# Fitting a minibinder to cytochrome b-c1 complex subunit 7

The surface that this binder covered on cytochrome b-c1 complex subunit 7 was mostly helical. Aromatic and aliphatic side chains ran across it, with charged residues among them and in the adjoining loops. The binder was a 65-residue protein with three helices.

Target sequence: MALLRLGNRLWLNFCKSYQASVVSSLNQYGLKYDDIKVEDEDYQKALSRMSPEELQLRARRFKRAFDIDVKRKYLPEDLQKLQQPLEPYATKLIDDAKERRIEREILNTYN

Starting binder: SVFEVHAYLQKKYPGPLFQLILSVLFFPFFQKKIEEGNVEEVSEEEVKEALEKAKKVFSIIKSYQ

A model of the two together, with the target as the first chain:
Amino acid sequence: MALLRLGNRLWLNFCKSYQASVVSSLNQYGLKYDDIKVEDEDYQKALSRMSPEELQLRARRFKRAFDIDVKRKYLPEDLQKLQQPLEPYATKLIDDAKERRIEREILNTYN
Amino acid sequence: SVFEVHAYLQKKYPGPLFQLILSVLFFPFFQKKIEEGNVEEVSEEEVKEALEKAKKVFSIIKSYQ
């Protein structure tokens, strides 16, 4: 039966196409993938440990993205080409915060 | 189906930035349903959770105005 292999190839192509579309849209708005994360306890802790400079850059990206959405005018193509939307900046800090929270919760259970 | 729910949410919330946020948040959800072989089953709770997450992210971005 070749249907399972055909289905897997279709899904790989779908994921590739979907990711490319997301990257294109991120470039249009000047946003990063890490900008679009659910702000839970771990993310809030990660933000508290970010440098003031990175927080300023994040704030500028958000303000610009909302302005683009309101005016319906995307970034110029020259700026879009300079974007690095998949460059991580928060992922490690979020993971570290999550590990510390889980460890704390385990220790508290034994109290 | 997962695809029908995603299309419905994009139609109901037509703002381009909000649609981008949904697309990013829905991708892991698509991957999970595909891996489970269950793209047809979507619980109302899963839809509400994804929508609430998207609203929170949009609200935060808007707050920097």
């Amino acid at each position: 039966m070749a249907l399972l292999r055909l289905g897997n190839r279709l899904w790989l192509n779908f994921c590739k196409s979907y990711q490319a579309s997301v990257v294109s849209s991120l470039n249009q708005y000047g946003l990063k993938y890490d900008d679009i994360k659910v702000e839970d306890e771990d993310y809030q802790k990660a933000l508290s440990r970010m440098s003031p400079e990175e927080l300023q850059l994040r704030a500028r990206r958000f303000k610009r993205a909302f302005d683009i959405d309101v005016k319906r005018k995307y970034l110029p193509e020259d700026l879009q080409k300079l974007q690095q939307p998949l460059e991580p900046y928060a992922t490690k800090l979020i993971d570290d915060a999550k590990e510390r929270r889980i460890e704390r919760e385990i220790l508290n259970t034994y109290n | 189906s997962v695809f029908e729910v995603h299309a419905y949410l994009q139609k109901k919330y037509p703002g381009p930035l909000f649609q981008l946020i949904l697309s990013v948040l829905f991708f892991p959800f698509f991957q999970k349903k595909i891996e489970e072989g269950n793209v047809e089953e979507v619980s109302e709770e899963e839809v509400k959770e994804a929508l609430e997450k998207a609203k929170k992210v949009f609200s935060i971005i808007k707050s920097y105005q």

Every structure and effect on binding described here came from a prediction, and none was measured. In each trial, a script made mutations in the template, meaning the best binder up to that point.

## The middle helix and the hydrophobic face

In trial 1, V24Y+Y64L was predicted to bind far worse. The binder's V24, in the middle helix, had rested against target Y33 and I36, while its Y64, in the third helix, had hydrogen-bonded to target R58 and touched A59 and F62. The variant could not be placed reliably. Tyrosine may have crowded position 24, and leucine could not supply the hydrogen bond at 64.

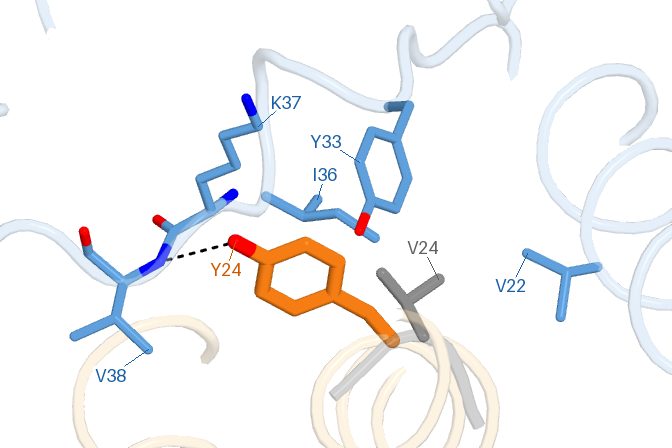
V24Y near target V22, Y33 and I36, with the old side chain in gray, the new one in orange and the target's residues in blue. Throughout, dashed lines are the polar contacts of just the one model drawn; the discussion ignores those that don't recur across predictions.

L17A+L25F, in trial 2, also came out far behind in the prediction. The binder's L17 had nestled against target Y29, F66 and D69, with backbone hydrogen bonds to Y29 and D69, and its L25 had touched target I36. No dependable binding arrangement emerged. Lost packing at 17 or added bulk at 25 could have been responsible.

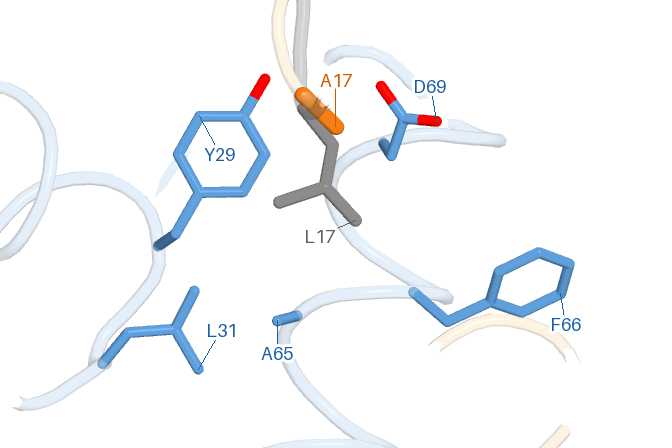
L17A beside target Y29, F66 and D69.

Trial 3, F3A+V24L, was expected to hurt. Leucine 24 kept the contacts with target Y33 and I36 and added V22. In the binder's first helix, however, alanine 3 no longer reached target W11 and F14. Losing that aromatic packing may have outweighed any gain at 24.

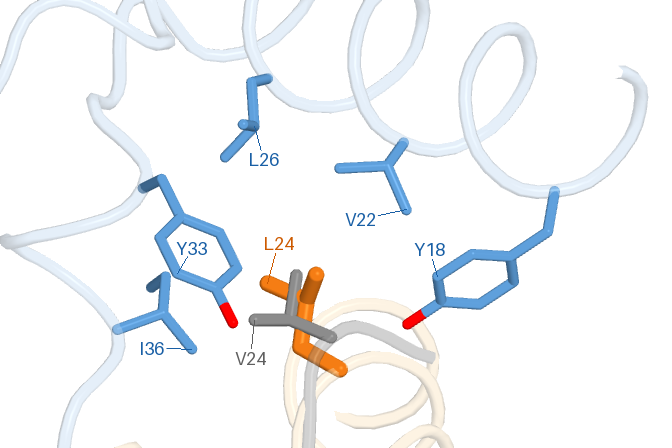
V24L among target V22, Y33 and I36.

## The polar edges

In trial 4, P16R+V24I came out ahead in the prediction and became the template. At the start of the middle helix, proline had touched only target R72. Arginine lay along target Y29, R72 and Y74, hydrogen-bonding to Y29 and the backbone of K73, a plausible fit for a long side chain with a polar tip. Isoleucine 24 extended valine's packing to target V22. Both mutations may have contributed, although the binder's F3 and H6 lost contact with target W11 and Y18, respectively.

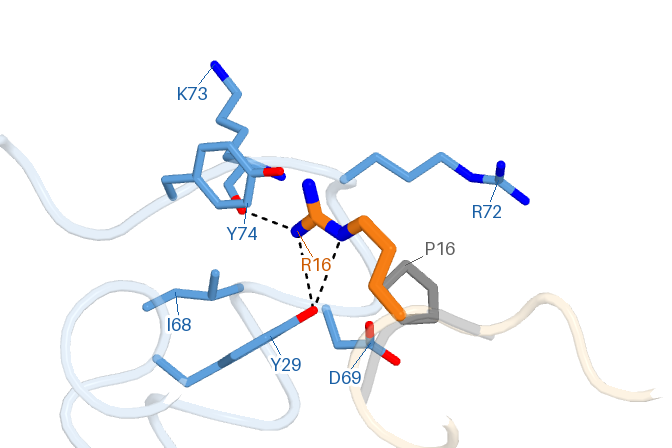
P16R near target Y29, R72, K73 and Y74.

S23K+I34E+V57K was predicted to bind better in trial 5, and all three mutations were carried forward. In the middle helix, lysine 23 traded a backbone hydrogen bond to target Y18 for packing against Y18 and V22 and a hydrogen bond to S21. Glutamate 34 stayed on target W11 and also reached R5 and L6, bonding to the L6 backbone.

In the third helix, valine 57 had touched target I36 and V38. Lysine kept I36, formed a salt bridge with E39 and donated hydrogen bonds to the backbones of D35 and K37. These partners probably offset the nearby positive charge of target R58, but the gain could not be assigned to one mutation.

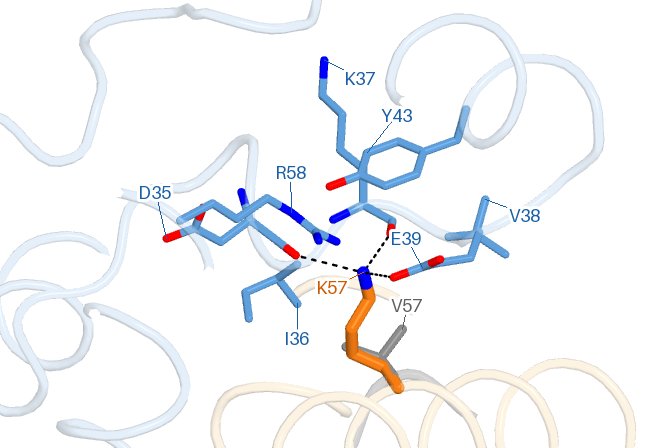
V57K with target D35, I36, K37, E39 and R58.

Trial 6 introduced R16M+L25M, which was expected to hurt. Methionine 16 touched only target Y74, giving up arginine's hydrogen bonds and a salt bridge to D69 that had appeared in trial 5. Methionine 25 kept only V38 of leucine's target neighbours, I36, K37 and V38. The similar lengths of the replacements apparently did not make up for their different chemistry and shape.

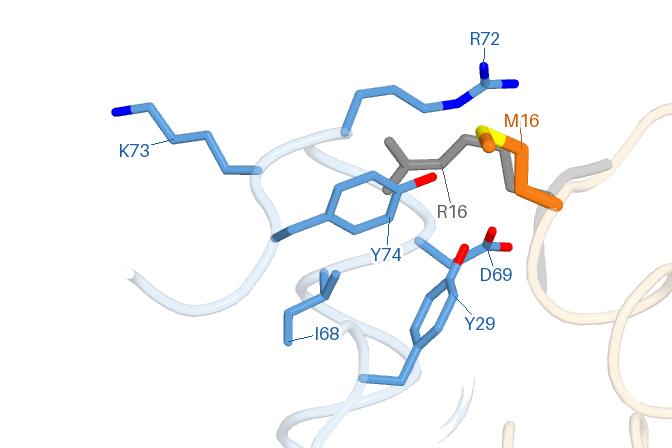
R16M near target Y29, D69 and Y74.

The prediction put K57E+F58Q far behind in trial 7 and gave no convincing placement. Glutamate 57 could not replace lysine's bonds to backbone oxygens and would presumably have repelled target E39. Glutamine 58 also removed a binder ring that had rested on target F66.

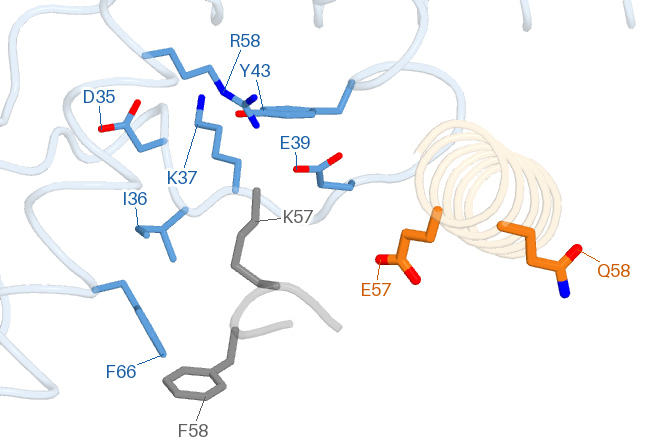
K57E and F58Q near target E39, R58 and F66, with the variant laid onto the earlier design's pose.

## Packing around target I36

In trial 8, L20A+E35K+K57Y was predicted to bind much worse. Alanine 20 touched target Y29 in place of leucine's S25 and L26. Tyrosine 57 kept the backbone bond to target K37 but lost the one to D35, along with the E39 salt bridge. The binder's E35 had only grazed target L3 and R5, and lysine there found no stable partner, so positions 20 and 57 seemed the likelier causes.

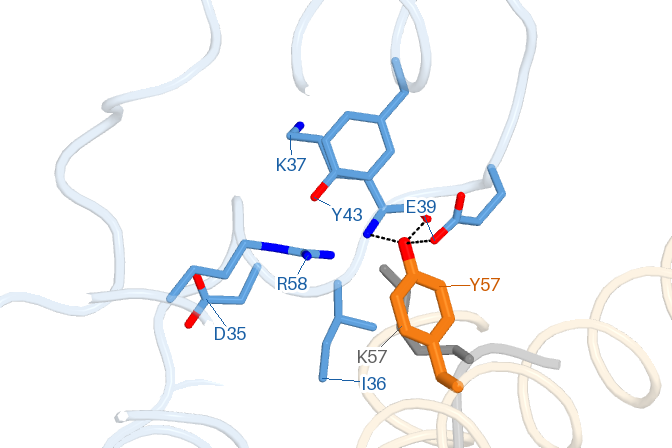
K57Y beside target D35, I36, K37 and E39.

I24V+E34I restored two starting residues in trial 9 and came out behind in the prediction. Valine 24 still met target Y33 and I36 but fell short of V22. Isoleucine 34 retained target W11 while losing R5 and L6, and the binder's F27 slipped off target W11 and F14. Reduced coverage at either site could have explained the setback.

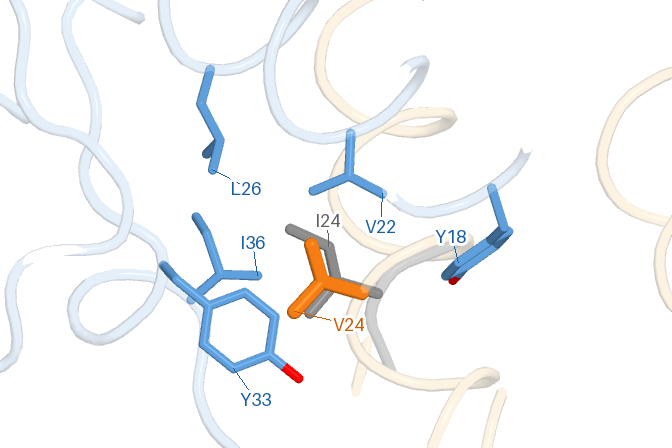
I24V among target V22, Y33 and I36.

Trial 10, I21S+E35Y+I61Y, was expected to hurt badly and yielded no trustworthy model of the complex. The binder's I21 had packed against target I36, and its I61 against target F62. Serine offered little hydrophobic surface, and tyrosine 61 may have been too large. The role of the peripheral tyrosine 35 was unclear.

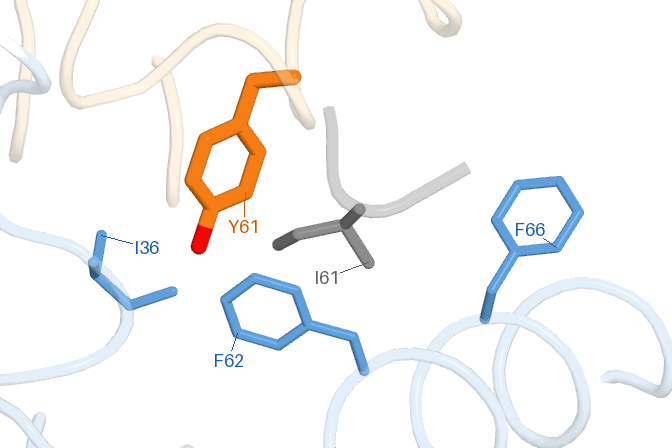
I61Y near target I36, F62 and F66, with the variant laid onto the earlier design's pose.

## Along the middle helix, from target Y29 to W11

L17I+F30P was predicted to bind far worse in trial 11, and its position on the target was uncertain. Isoleucine branches closer to the backbone than leucine and may have fitted poorly against target Y29 and D69. Proline 30 removed a ring that had touched target F14 and could also have distorted the binder's helix.

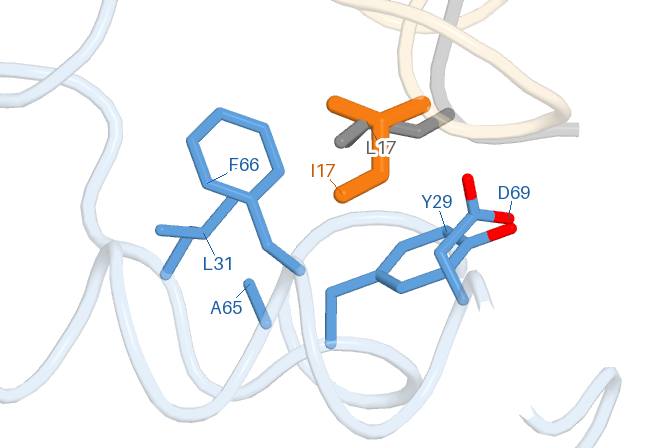
L17I beside target Y29 and D69.

In trial 12, L17A+E36Q fell far behind in the prediction, again without a reliable placement. The binder's E36 had made no lasting contact with the target, whereas its L17 had lain against target Y29 and D69. Together with trial 2, this suggested that the leucine mattered, although L17A was never tried alone.

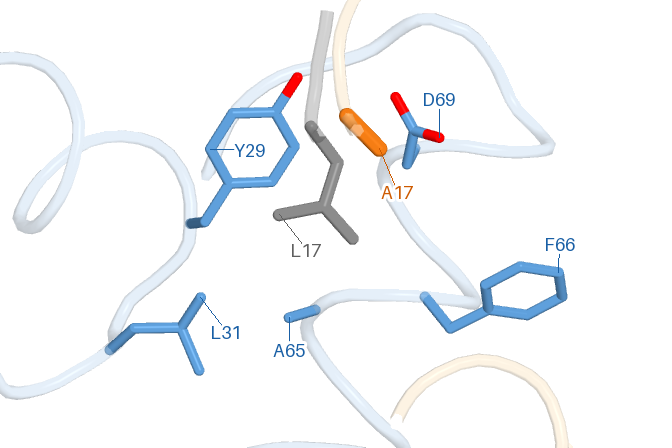
L17A near target Y29, F66 and D69.

The L25Y+E34I variant of trial 13 was predicted to bind worse. Tyrosine 25 preserved the packing on target I36, K37 and V38 and added a hydrogen bond to the I36 backbone. Isoleucine 34 again lost target R5 and L6, and the binder's F27 lost target W11 and C15. The resemblance to trial 9 pointed toward E34I without clearing the tyrosine.

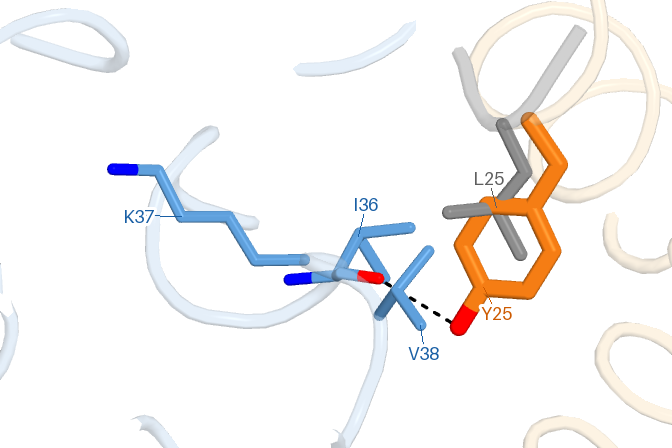
L25Y against target I36, K37 and V38.

R16Q+I21V, in trial 14, was expected to hurt. Valine 21 still touched target I36, but glutamine 16 merely brushed target Y29, D69 and Y74, and the binder's L17 lost its backbone bond to Y29. Though polar, glutamine probably lacked the reach or charge to stand in for arginine.

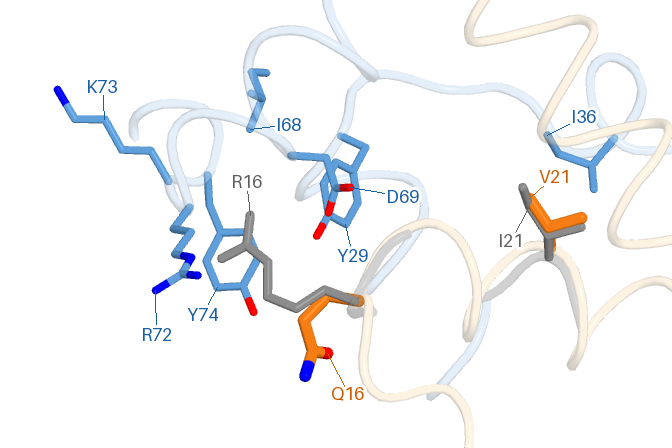
R16Q and I21V with target Y29, I36, D69 and Y74.

## The third helix and the ends of the middle helix

Trial 15 combined K57E+Y64I and came out far behind in the prediction, with no well-defined complex. Position 57 again carried a negative charge where lysine had paired with target E39. Isoleucine 64, like leucine earlier, could not reproduce tyrosine's hydrogen bond to target R58.

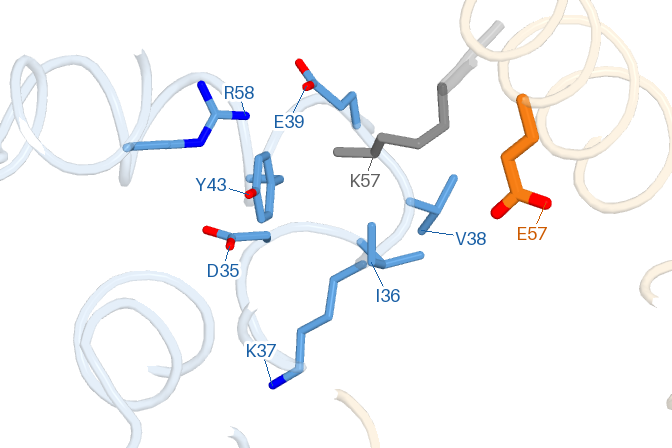
K57E near target D35, K37, E39 and R58, with the variant laid onto the earlier design's pose.

Undoing trial 4 with R16P+I24V was expected to hurt substantially in trial 16. Proline 16 touched only target R72, leaving none of arginine's polar interactions, and valine 24 lost target V22. The binder's L25 also withdrew from target K37 and V38. The pair evidently still mattered alongside the mutations from trial 5.

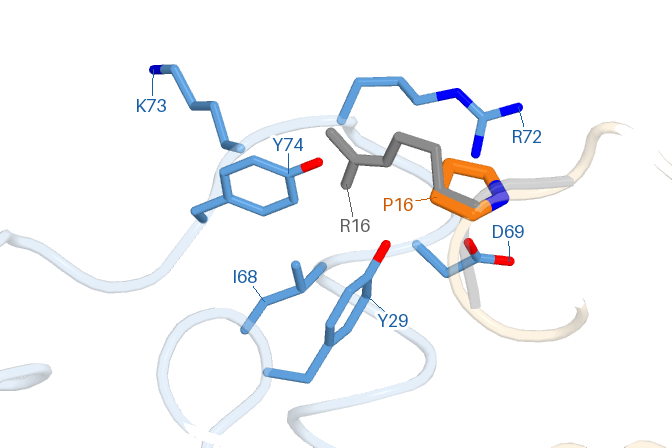
R16P near target Y29, D69, R72 and Y74.

In trial 17, G15N+F30V was predicted to bind better and became the template. Glycine 15, in the loop before the middle helix, had made no consistent contact, whereas asparagine hydrogen-bonded to target D69. Valine 30 touched target W11, where phenylalanine had touched F14. Meanwhile, the binder's R16 lost its D69 salt bridge and its packing on target Y29. Asparagine may have taken over as the partner for D69, but this exchange of contacts did not clearly explain the gain.

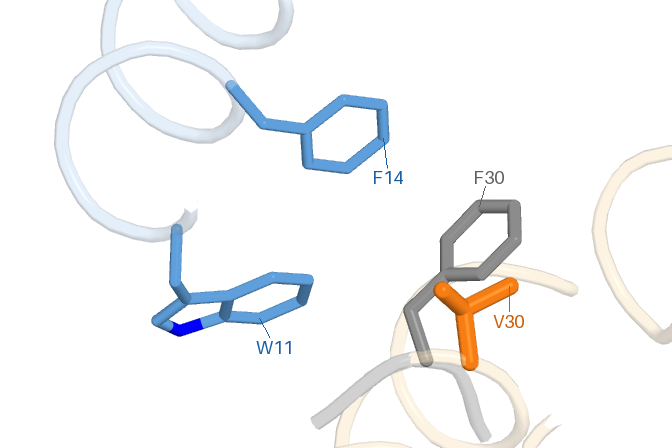
F30V beside target W11 and F14.

K57E+Y64R, in trial 18, was predicted to bind far worse. Glutamate 57 still touched target I36 but lost lysine's hydrogen bonds and faced the like charge of E39. Arginine 64 kept target F62, lost A59 and K63, and put a positive charge beside R58, where tyrosine had made a hydrogen bond. Repulsion at both sites was a likely explanation.

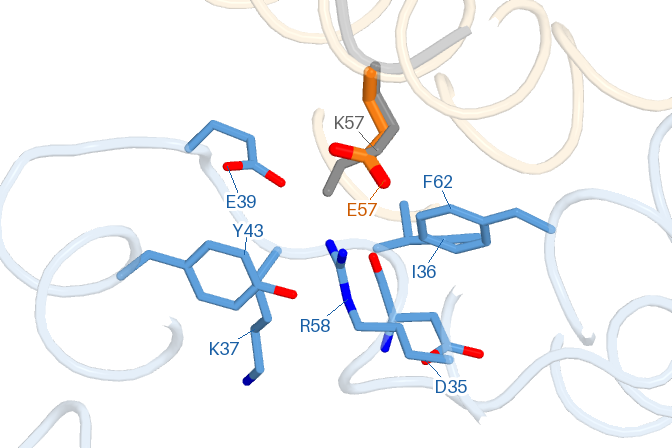
K57E near target I36, E39 and R58.

## What this surface wants from a binder

The best design came from trial 17. It carried G15N+P16R+S23K+V24I+F30V+I34E+V57K and was predicted to bind far better than the starting binder, with a confidently modelled interface.

Final binder: SVFEVHAYLQKKYPNRLFQLILKILFFPFVQKKEEEGNVEEVSEEEVKEALEKAKKKFSIIKSYQ

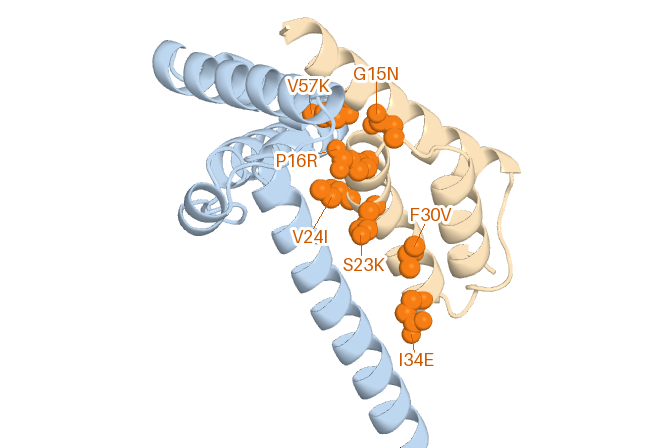
The final complex, with the target in pale blue, the binder in pale orange and side chains that differ from the start as orange spheres.

The predictions favored a hydrophobic middle helix, though mutations always came in groups, so each position's preference remained an inference. The binder's L17 and L20 covered target S25, L26 and Y29, while its I21, I24 and L25 surrounded target I36, with I24 also reaching V22. Aromatic F3 and F27 on the binder met target F14, and a compact V30 sufficed against target W11. From the third helix, I61 and Y64 covered target F62, with the tyrosine also bonding to R58.

Around that core, the predictions favored polar side chains matched to their neighbours: asparagine at binder position 15 for target D69, arginine at 16 along R72 and Y74, lysine at 23 near S21, and lysine at 57 for E39 and the nearby backbone oxygens. Glutamate was preferred to isoleucine at 34, although its contacts with target R5 and L6 did not persist in the final model.

The predictions argued against replacing the binder's L17, R16 or Y64, shrinking its buried hydrophobic side chains, or putting proline within the middle helix. They also disfavored like charges facing each other, especially an acid at binder position 57 opposite target E39.